The target is a TetR/AcrR family transcriptional regulator from Dielma fastidiosa, possibly a single domain of it. Its site is a largely helical surface of aromatic and aliphatic side chains, with charged residues around the edge.

Target sequence: MKTKKEILKTARKLFNEYGYANTSMRDISNALNMTVGNLTYHFKKKHDIFFALMNEIELAEPQALAVSLLDFHKLIAELLEGMVKNRFFFSDFKLFATIEGSVSPLVKNEKFLRLAVKQLSNLQTEGFFNDFNESRMISTMRICLLAHLAWISDNPDSNDQKNFLFDHWQLLMPYFTEKGWQCYQQEIEPLLR

Starting binder, 63 residues: GSLSESEAIGLAALLAAAIYFIAVFAPREDDPGATEEDREDIAEFRESVREAKRILRELFEED

The two are predicted to dock like this:
Amino acid sequence: MKTKKEILKTARKLFNEYGYANTSMRDISNALNMTVGNLTYHFKKKHDIFFALMNEIELAEPQALAVSLLDFHKLIAELLEGMVKNRFFFSDFKLFATIEGSVSPLVKNEKFLRLAVKQLSNLQTEGFFNDFNESRMISTMRICLLAHLAWISDNPDSNDQKNFLFDHWQLLMPYFTEKGWQCYQQEIEPLLR
Amino acid sequence: GSLSESEAIGLAALLAAAIYFIAVFAPREDDPGATEEDREDIAEFRESVREAKRILRELFEED
Repeated sequence: MKTKKEILKTARKLFNEYGYANTSMRDISNALNMTVGNLTYHFKKKHDIFFALMNEIELAEPQALAVSLLDFHKLIAELLEGMVKNRFFFSDFKLFATIEGSVSPLVKNEKFLRLAVKQLSNLQTEGFFNDFNESRMISTMRICLLAHLAWISDNPDSNDQKNFLFDHWQLLMPYFTEKGWQCYQQEIEPLLR
Repeated sequence: GSLSESEAIGLAALLAAAIYFIAVFAPREDDPGATEEDREDIAEFRESVREAKRILRELFEED
């Protein structure tokens, strides 16, 4: 018997390859070699599969605060890998400008961005950054969020991902302490070559 | 597509991006560095996601 996990894995692959709108329940059942009736026993509608895939992201285990630049690098890399794994969510980013009310609380609300910048503030406490106040951290994270949306919509390959990782560090370099620079050169720079 | 379909696709992308950012960068609630304000903000974020999903589901069901 096929599991919900196998259905989600196959549906994600088809959504990424053909787009959500261009993938039918029949396409998914055929790819799994099961009946449409068996598929709809697990997921009544196509959008139920969509939300199950979104819930998998939401249920991902939260991360410990980074205590090294390498920890933070791994967090960024995980973010980029996750977005690529589920790129179908982002296929029509260019249409975002028309959805004002939906965007406001999740993108404009500094409270949520403050959660994201806790990683940067912890790295500053650990001695890697200096003169990186909370306002600048929030502005950096807001810009990065928008840049990620643009980046993923351009269907990036592995070289594009490495370059985008480098760009993140470029934004942070002005704030490095001497410790920050030494750690970057020893632990991060070799990973970006 | 309709305006509802365009809104659904756009909302979905923004919601997924926000979920990814917070899931990756937000502290664990039990992290020694996490404050009570952080826990309140995480709860508020989860409620906002729940509401956005409700709106998104309604948009899909109109199709």

The binder has two helices joined by a loop. The first lays mostly hydrophobic residues along the site, and the second adds both nonpolar and charged contacts. All structures and binding effects here come from prediction, not laboratory testing. Each variant is compared with the parent sequence, meaning the best design so far.

Binding is evaluated for Lys53 to Asn, which is predicted to hurt it. In the binder's second helix, Lys53 lies against target Phe51 and Met54, hydrogen bonds to Asn55 and forms a salt bridge with Glu58. Asn keeps only a hydrogen bond to Glu58, probably because it lacks both the reach and the charge.

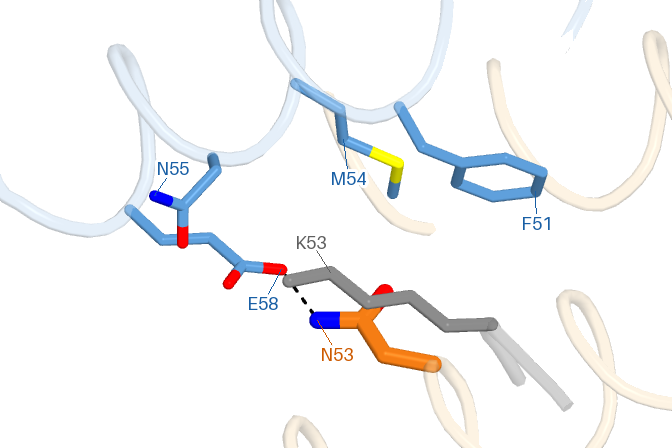
Lys53 to Asn near target Phe51, Met54, Asn55 and Glu58, with the old side chain gray, the new one orange and target residues blue. Here and below, any dashes link polar atoms that lie close in one sampled model; only those that persist from model to model count as bonds in the text.

With Ala23 to Asp in the first helix, the modelled binder engages the target less well than the parent sequence. Ala23 only grazes target Ile57, Pro62 and Gln63. Asp meets Leu59 and Ala60 and hydrogen bonds to the Ala60 backbone, but binder Ile19 loses target Met54 and Glu58. The new bond may not repay the cost of partly burying a charge.

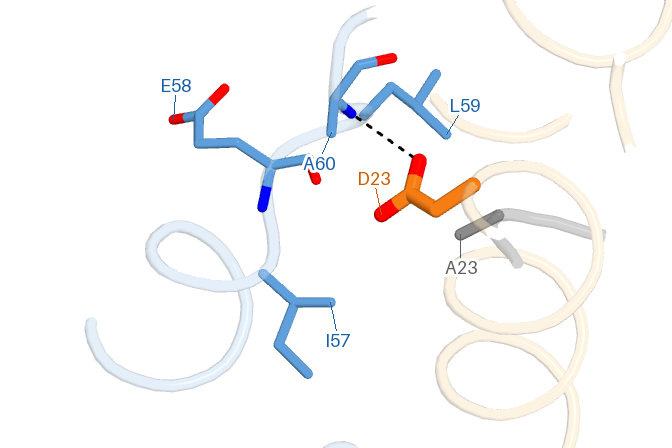
Ala23 to Asp beside target Ile57, Glu58, Leu59 and Ala60.

Glu44 to Gln is predicted to leave binding about unchanged. From the second helix, Glu44 forms a salt bridge with target Lys111 and touches Phe112, whereas neutral Gln finds no lasting partner. This ion pair seems to contribute little, as is common where water can compete.

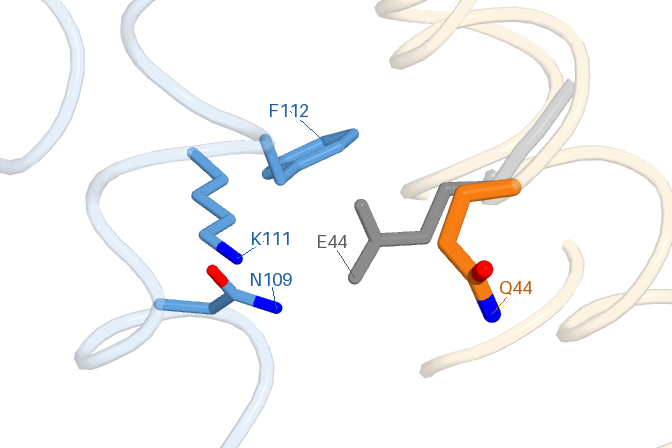
Glu44 to Gln near target Asn109, Lys111 and Phe112.

Evaluated next, Glu44 to Asp neither helps nor hurts predicted binding. The shorter acid keeps the salt bridge to target Lys111 and rests against it, while giving up Phe112. Neither length nor charge appears critical here.

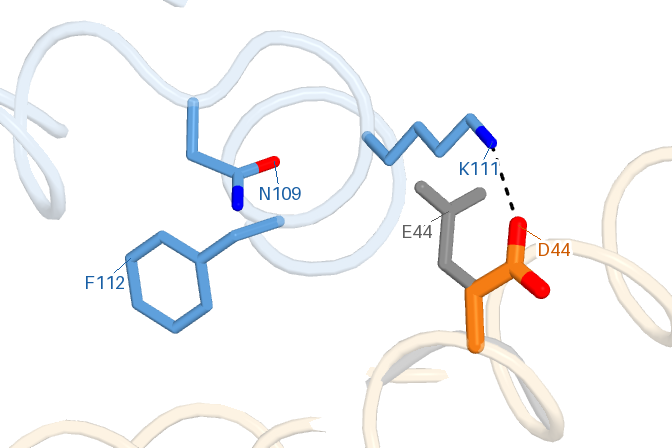
Glu44 to Asp near target Asn109, Lys111 and Phe112.

With Leu56 to Arg in place, predicted engagement is far worse than for the parent sequence. Leu56, late in the second helix, sits against target Phe51. The variant cannot be placed reliably on the target, so its contacts are unknown. A long, charged side chain plausibly disrupts this hydrophobic patch or the packing between the binder's helices.

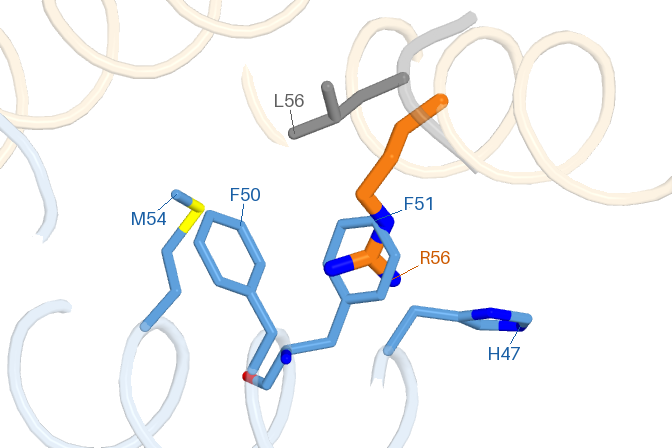
Leu56 to Arg, overlaid on the parent sequence's pose, with target His47, Phe50, Phe51 and Met54.

Lys53 to Phe is predicted to weaken binding. The ring contacts target Met54 and Asn55, but the Phe51 contact, the Asn55 hydrogen bond and the Glu58 salt bridge all go. Together with the Asn variant, this suggests that the position needs lysine's pairing of a long nonpolar stem and a positive tip.

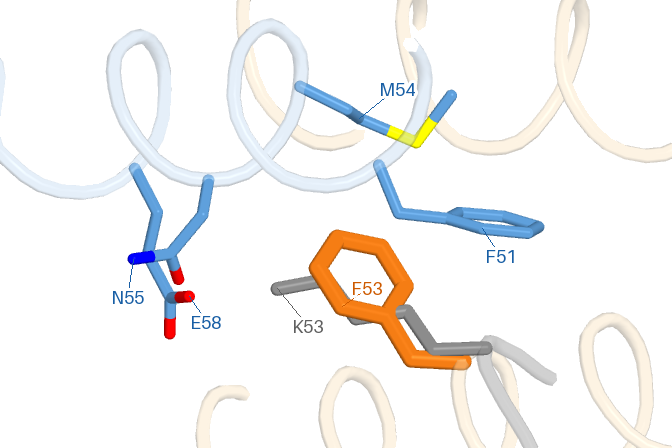
Lys53 to Phe among target Phe51, Met54, Asn55 and Glu58.

Binding is evaluated for Ala12 to Gly, which is predicted to help. In the first helix, the Ala12 methyl group meets target Phe50, while Gly only brushes Phe50 and Met54. The contacts do not explain the gain. Glycine usually destabilizes a helix, though removing the methyl might relieve crowding. This variant becomes the parent sequence.

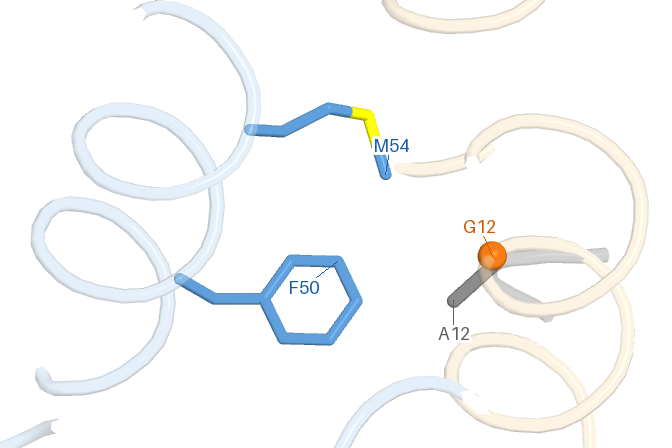
Ala12 to Gly facing target Phe50 and Met54.

With Phe45 to Leu added, the target is predicted to be engaged better than by the parent sequence. Phe45, in the second helix, contacts target Leu106 and Phe112. Leu keeps Phe112 and trades Leu106 for Lys111 and Leu115. Nearby, binder Phe21 shifts from target Met141 and His148 to Leu113 and Ala116, and binder Leu14 gains target Val107. The smaller side chain may let both helices settle more comfortably. The parent sequence now carries Gly12 and Leu45.

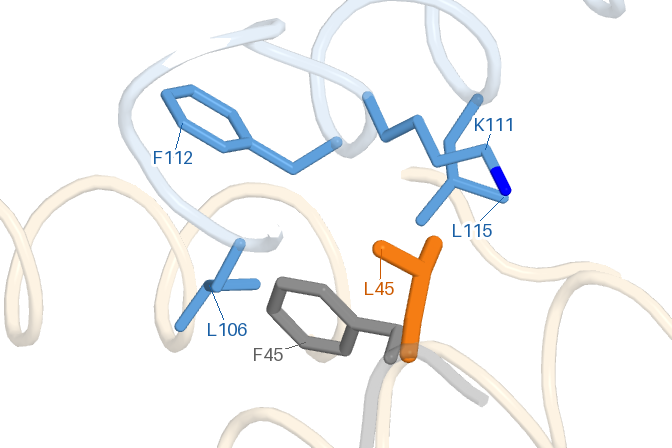
Phe45 to Leu among target Leu106, Lys111, Phe112 and Leu115.

Leu14 to Ser is predicted to make little difference to binding. Leu14 reaches from the first helix to target Phe96 and Val107, and Ser retains only Phe96. Tolerance of a small polar residue suggests that this hydrophobic contact bears little load.

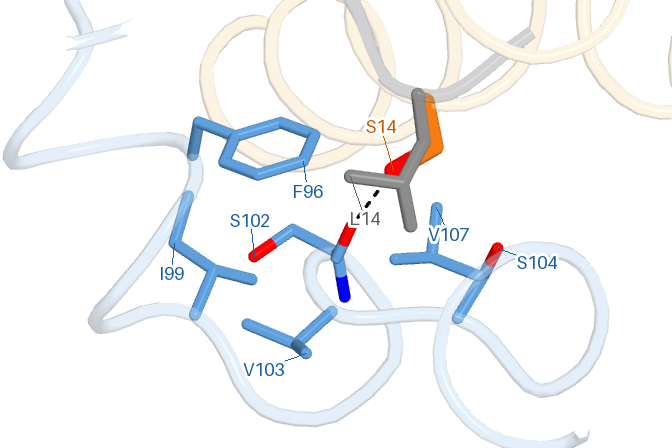
Leu14 to Ser near target Phe96, Ile99, Val103 and Val107.

When evaluated, Leu14 to Ile neither improves nor impairs computed binding. Ile touches target Phe96 and Val107 just as Leu does, although binder Ser48 loses target Leu106. Moving the side chain's branch point apparently matters little.

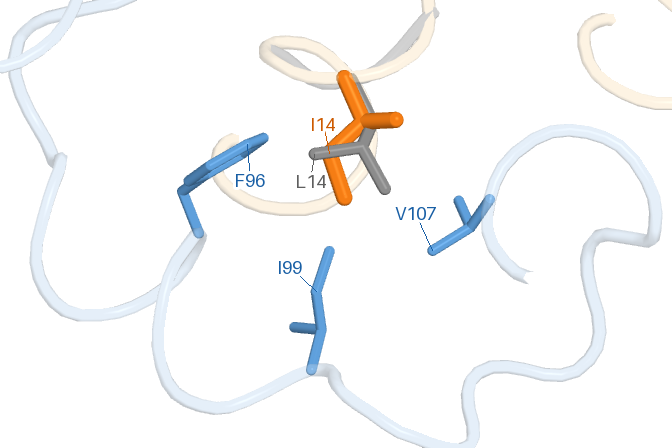
Leu14 to Ile near target Phe96, Ile99 and Val107.

With Ile9 to Lys, the modelled target is engaged about as well as by the parent sequence. Ile9, early in the first helix, touches target Ala21 in the parent. Lys instead forms a salt bridge with target Asp92 and lies along Leu95. The ion pair may simply offset the lost packing.

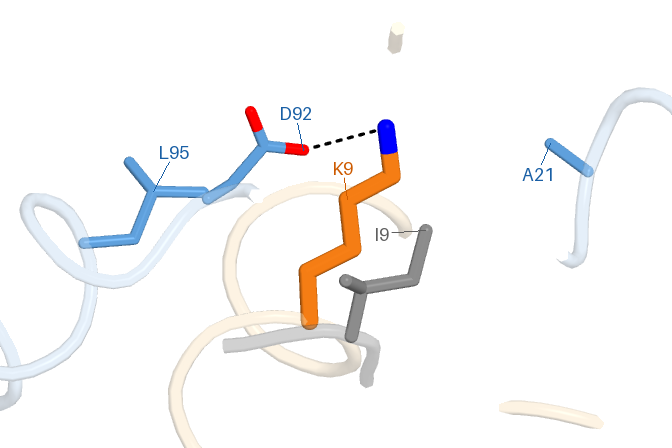
Ile9 to Lys near target Ala21, Asp92 and Leu95.

Arg28 to Lys is predicted to leave binding much as it is. Either residue in this binder loop position rests on target Pro62 and Gln63 and makes a backbone-to-backbone hydrogen bond with Gln63. That bond does not involve the side chain, which likely explains the tolerance.

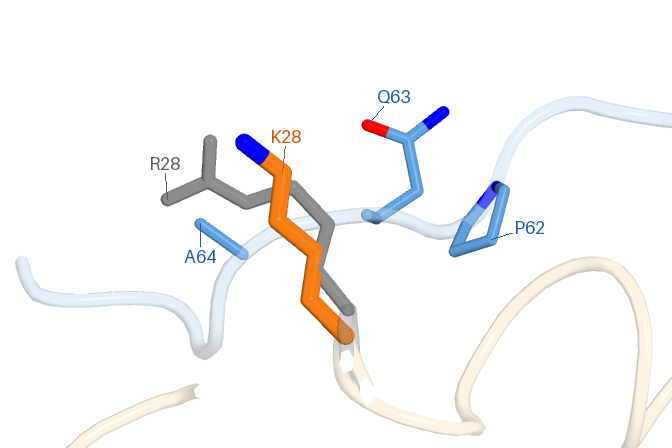
Arg28 to Lys beside target Pro62, Gln63 and Ala64.

Binding is evaluated for Tyr20 to Trp, which is predicted to hurt it severely. The binder's Tyr20, in the first helix, nestles among target Ile57, Leu79, Gly82, Met83 and Phe90, hydrogen bonding to the Gly82 backbone and to Asn86. Trp bonds to the Leu79 backbone instead, losing both original hydrogen bonds and the Met83 and Phe90 contacts. The pocket seems matched to tyrosine's size and hydroxyl, which the bulkier indole cannot mimic.

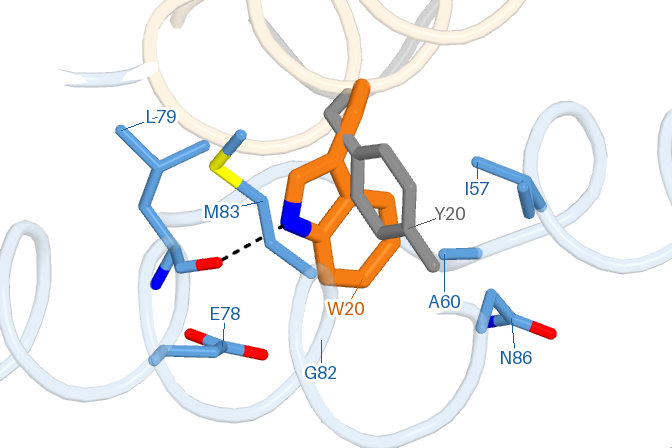
Tyr20 to Trp among target Ile57, Leu79, Gly82, Met83 and Asn86.

With Leu14 to Ala in place, predicted engagement roughly matches that of the parent sequence. Even Ala touches target Phe96 and Val107, though binder Ala13 loses target Phe90. As Ser, Ile and Ala all do about as well as Leu, bulk looks unnecessary here.

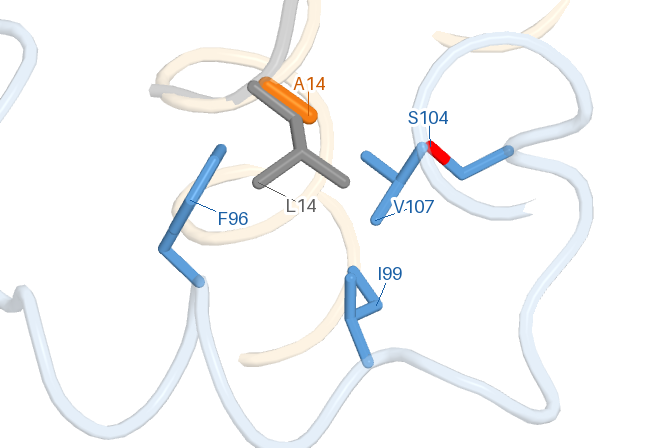
Leu14 to Ala near target Phe96, Ile99 and Val107.

Phe21 to Leu is predicted to have little effect on binding. Phe21, in the first helix, contacts target Leu79, Phe112, Leu113, Ala116 and Leu145, and Leu keeps only Phe112 and Leu145. Meanwhile binder Ile22 gains target Phe112 and binder Asp41 forms a salt bridge with target Lys111. These adjustments may compensate for the missing ring.

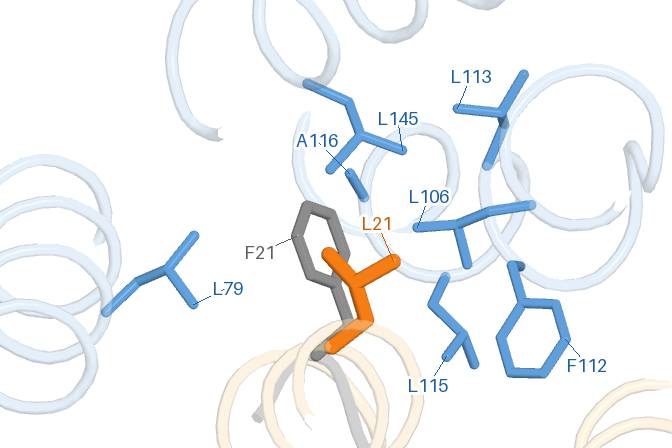
Phe21 to Leu among target Leu79, Phe112, Leu113, Ala116 and Leu145.

On evaluation, Ile22 to Leu neither raises nor lowers predicted binding. Both isomers lean from the first helix onto target Leu115, and binder Ser48 loses target Leu106 without evident cost. Either aliphatic shape seems to serve.

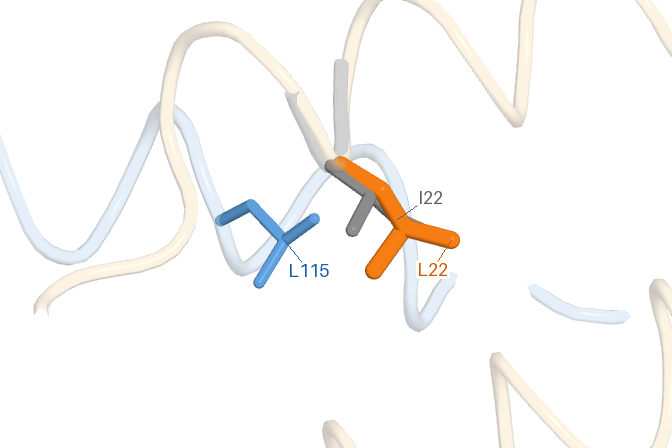
Ile22 to Leu against target Leu115.

The best design overall carries Ala12 to Gly and Phe45 to Leu. It is predicted to bind far better than the starting binder, and its interface is modelled with confidence.

Final sequence: GSLSESEAIGLGALLAAAIYFIAVFAPREDDPGATEEDREDIAELRESVREAKRILRELFEED

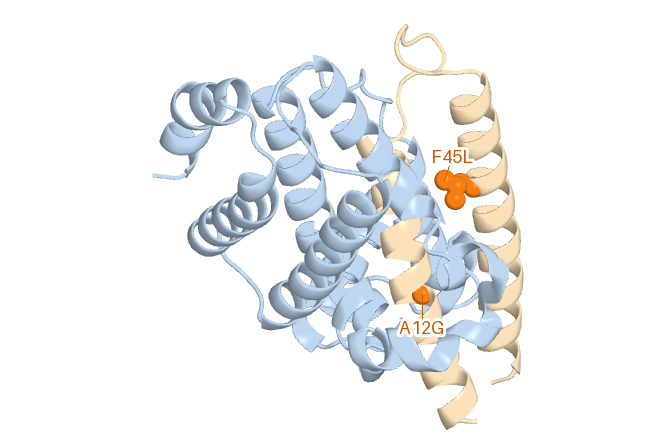
The final complex, with the target pale blue, the binder pale orange and the positions that differ from the start as orange spheres.

The predictions favor a binder with tyrosine at position 20, filling the target pocket around Leu79, Met83 and Phe90 and hydrogen bonding to Gly82 and Asn86. They also favor nonpolar Leu56 against target Phe51, and Lys53 reaching target Asn55 and Glu58. Smaller residues are preferred in two places: Gly over Ala at binder position 12, facing target Phe50, and Leu over Phe at 45, against target Phe112 and Leu115. Binder Ile19, Val24, Phe25 and Phe60 supply further hydrophobic contact in the model, though their importance is untested.

Binder positions 9, 14, 21, 22, 28 and 44 accept the changes tried with no predicted gain, so adding or keeping a salt bridge at the edge is not enough to improve a design. The predictions argue most strongly against Trp at 20 and Arg at 56, and also against Asp at 23 and Asn or Phe at 53.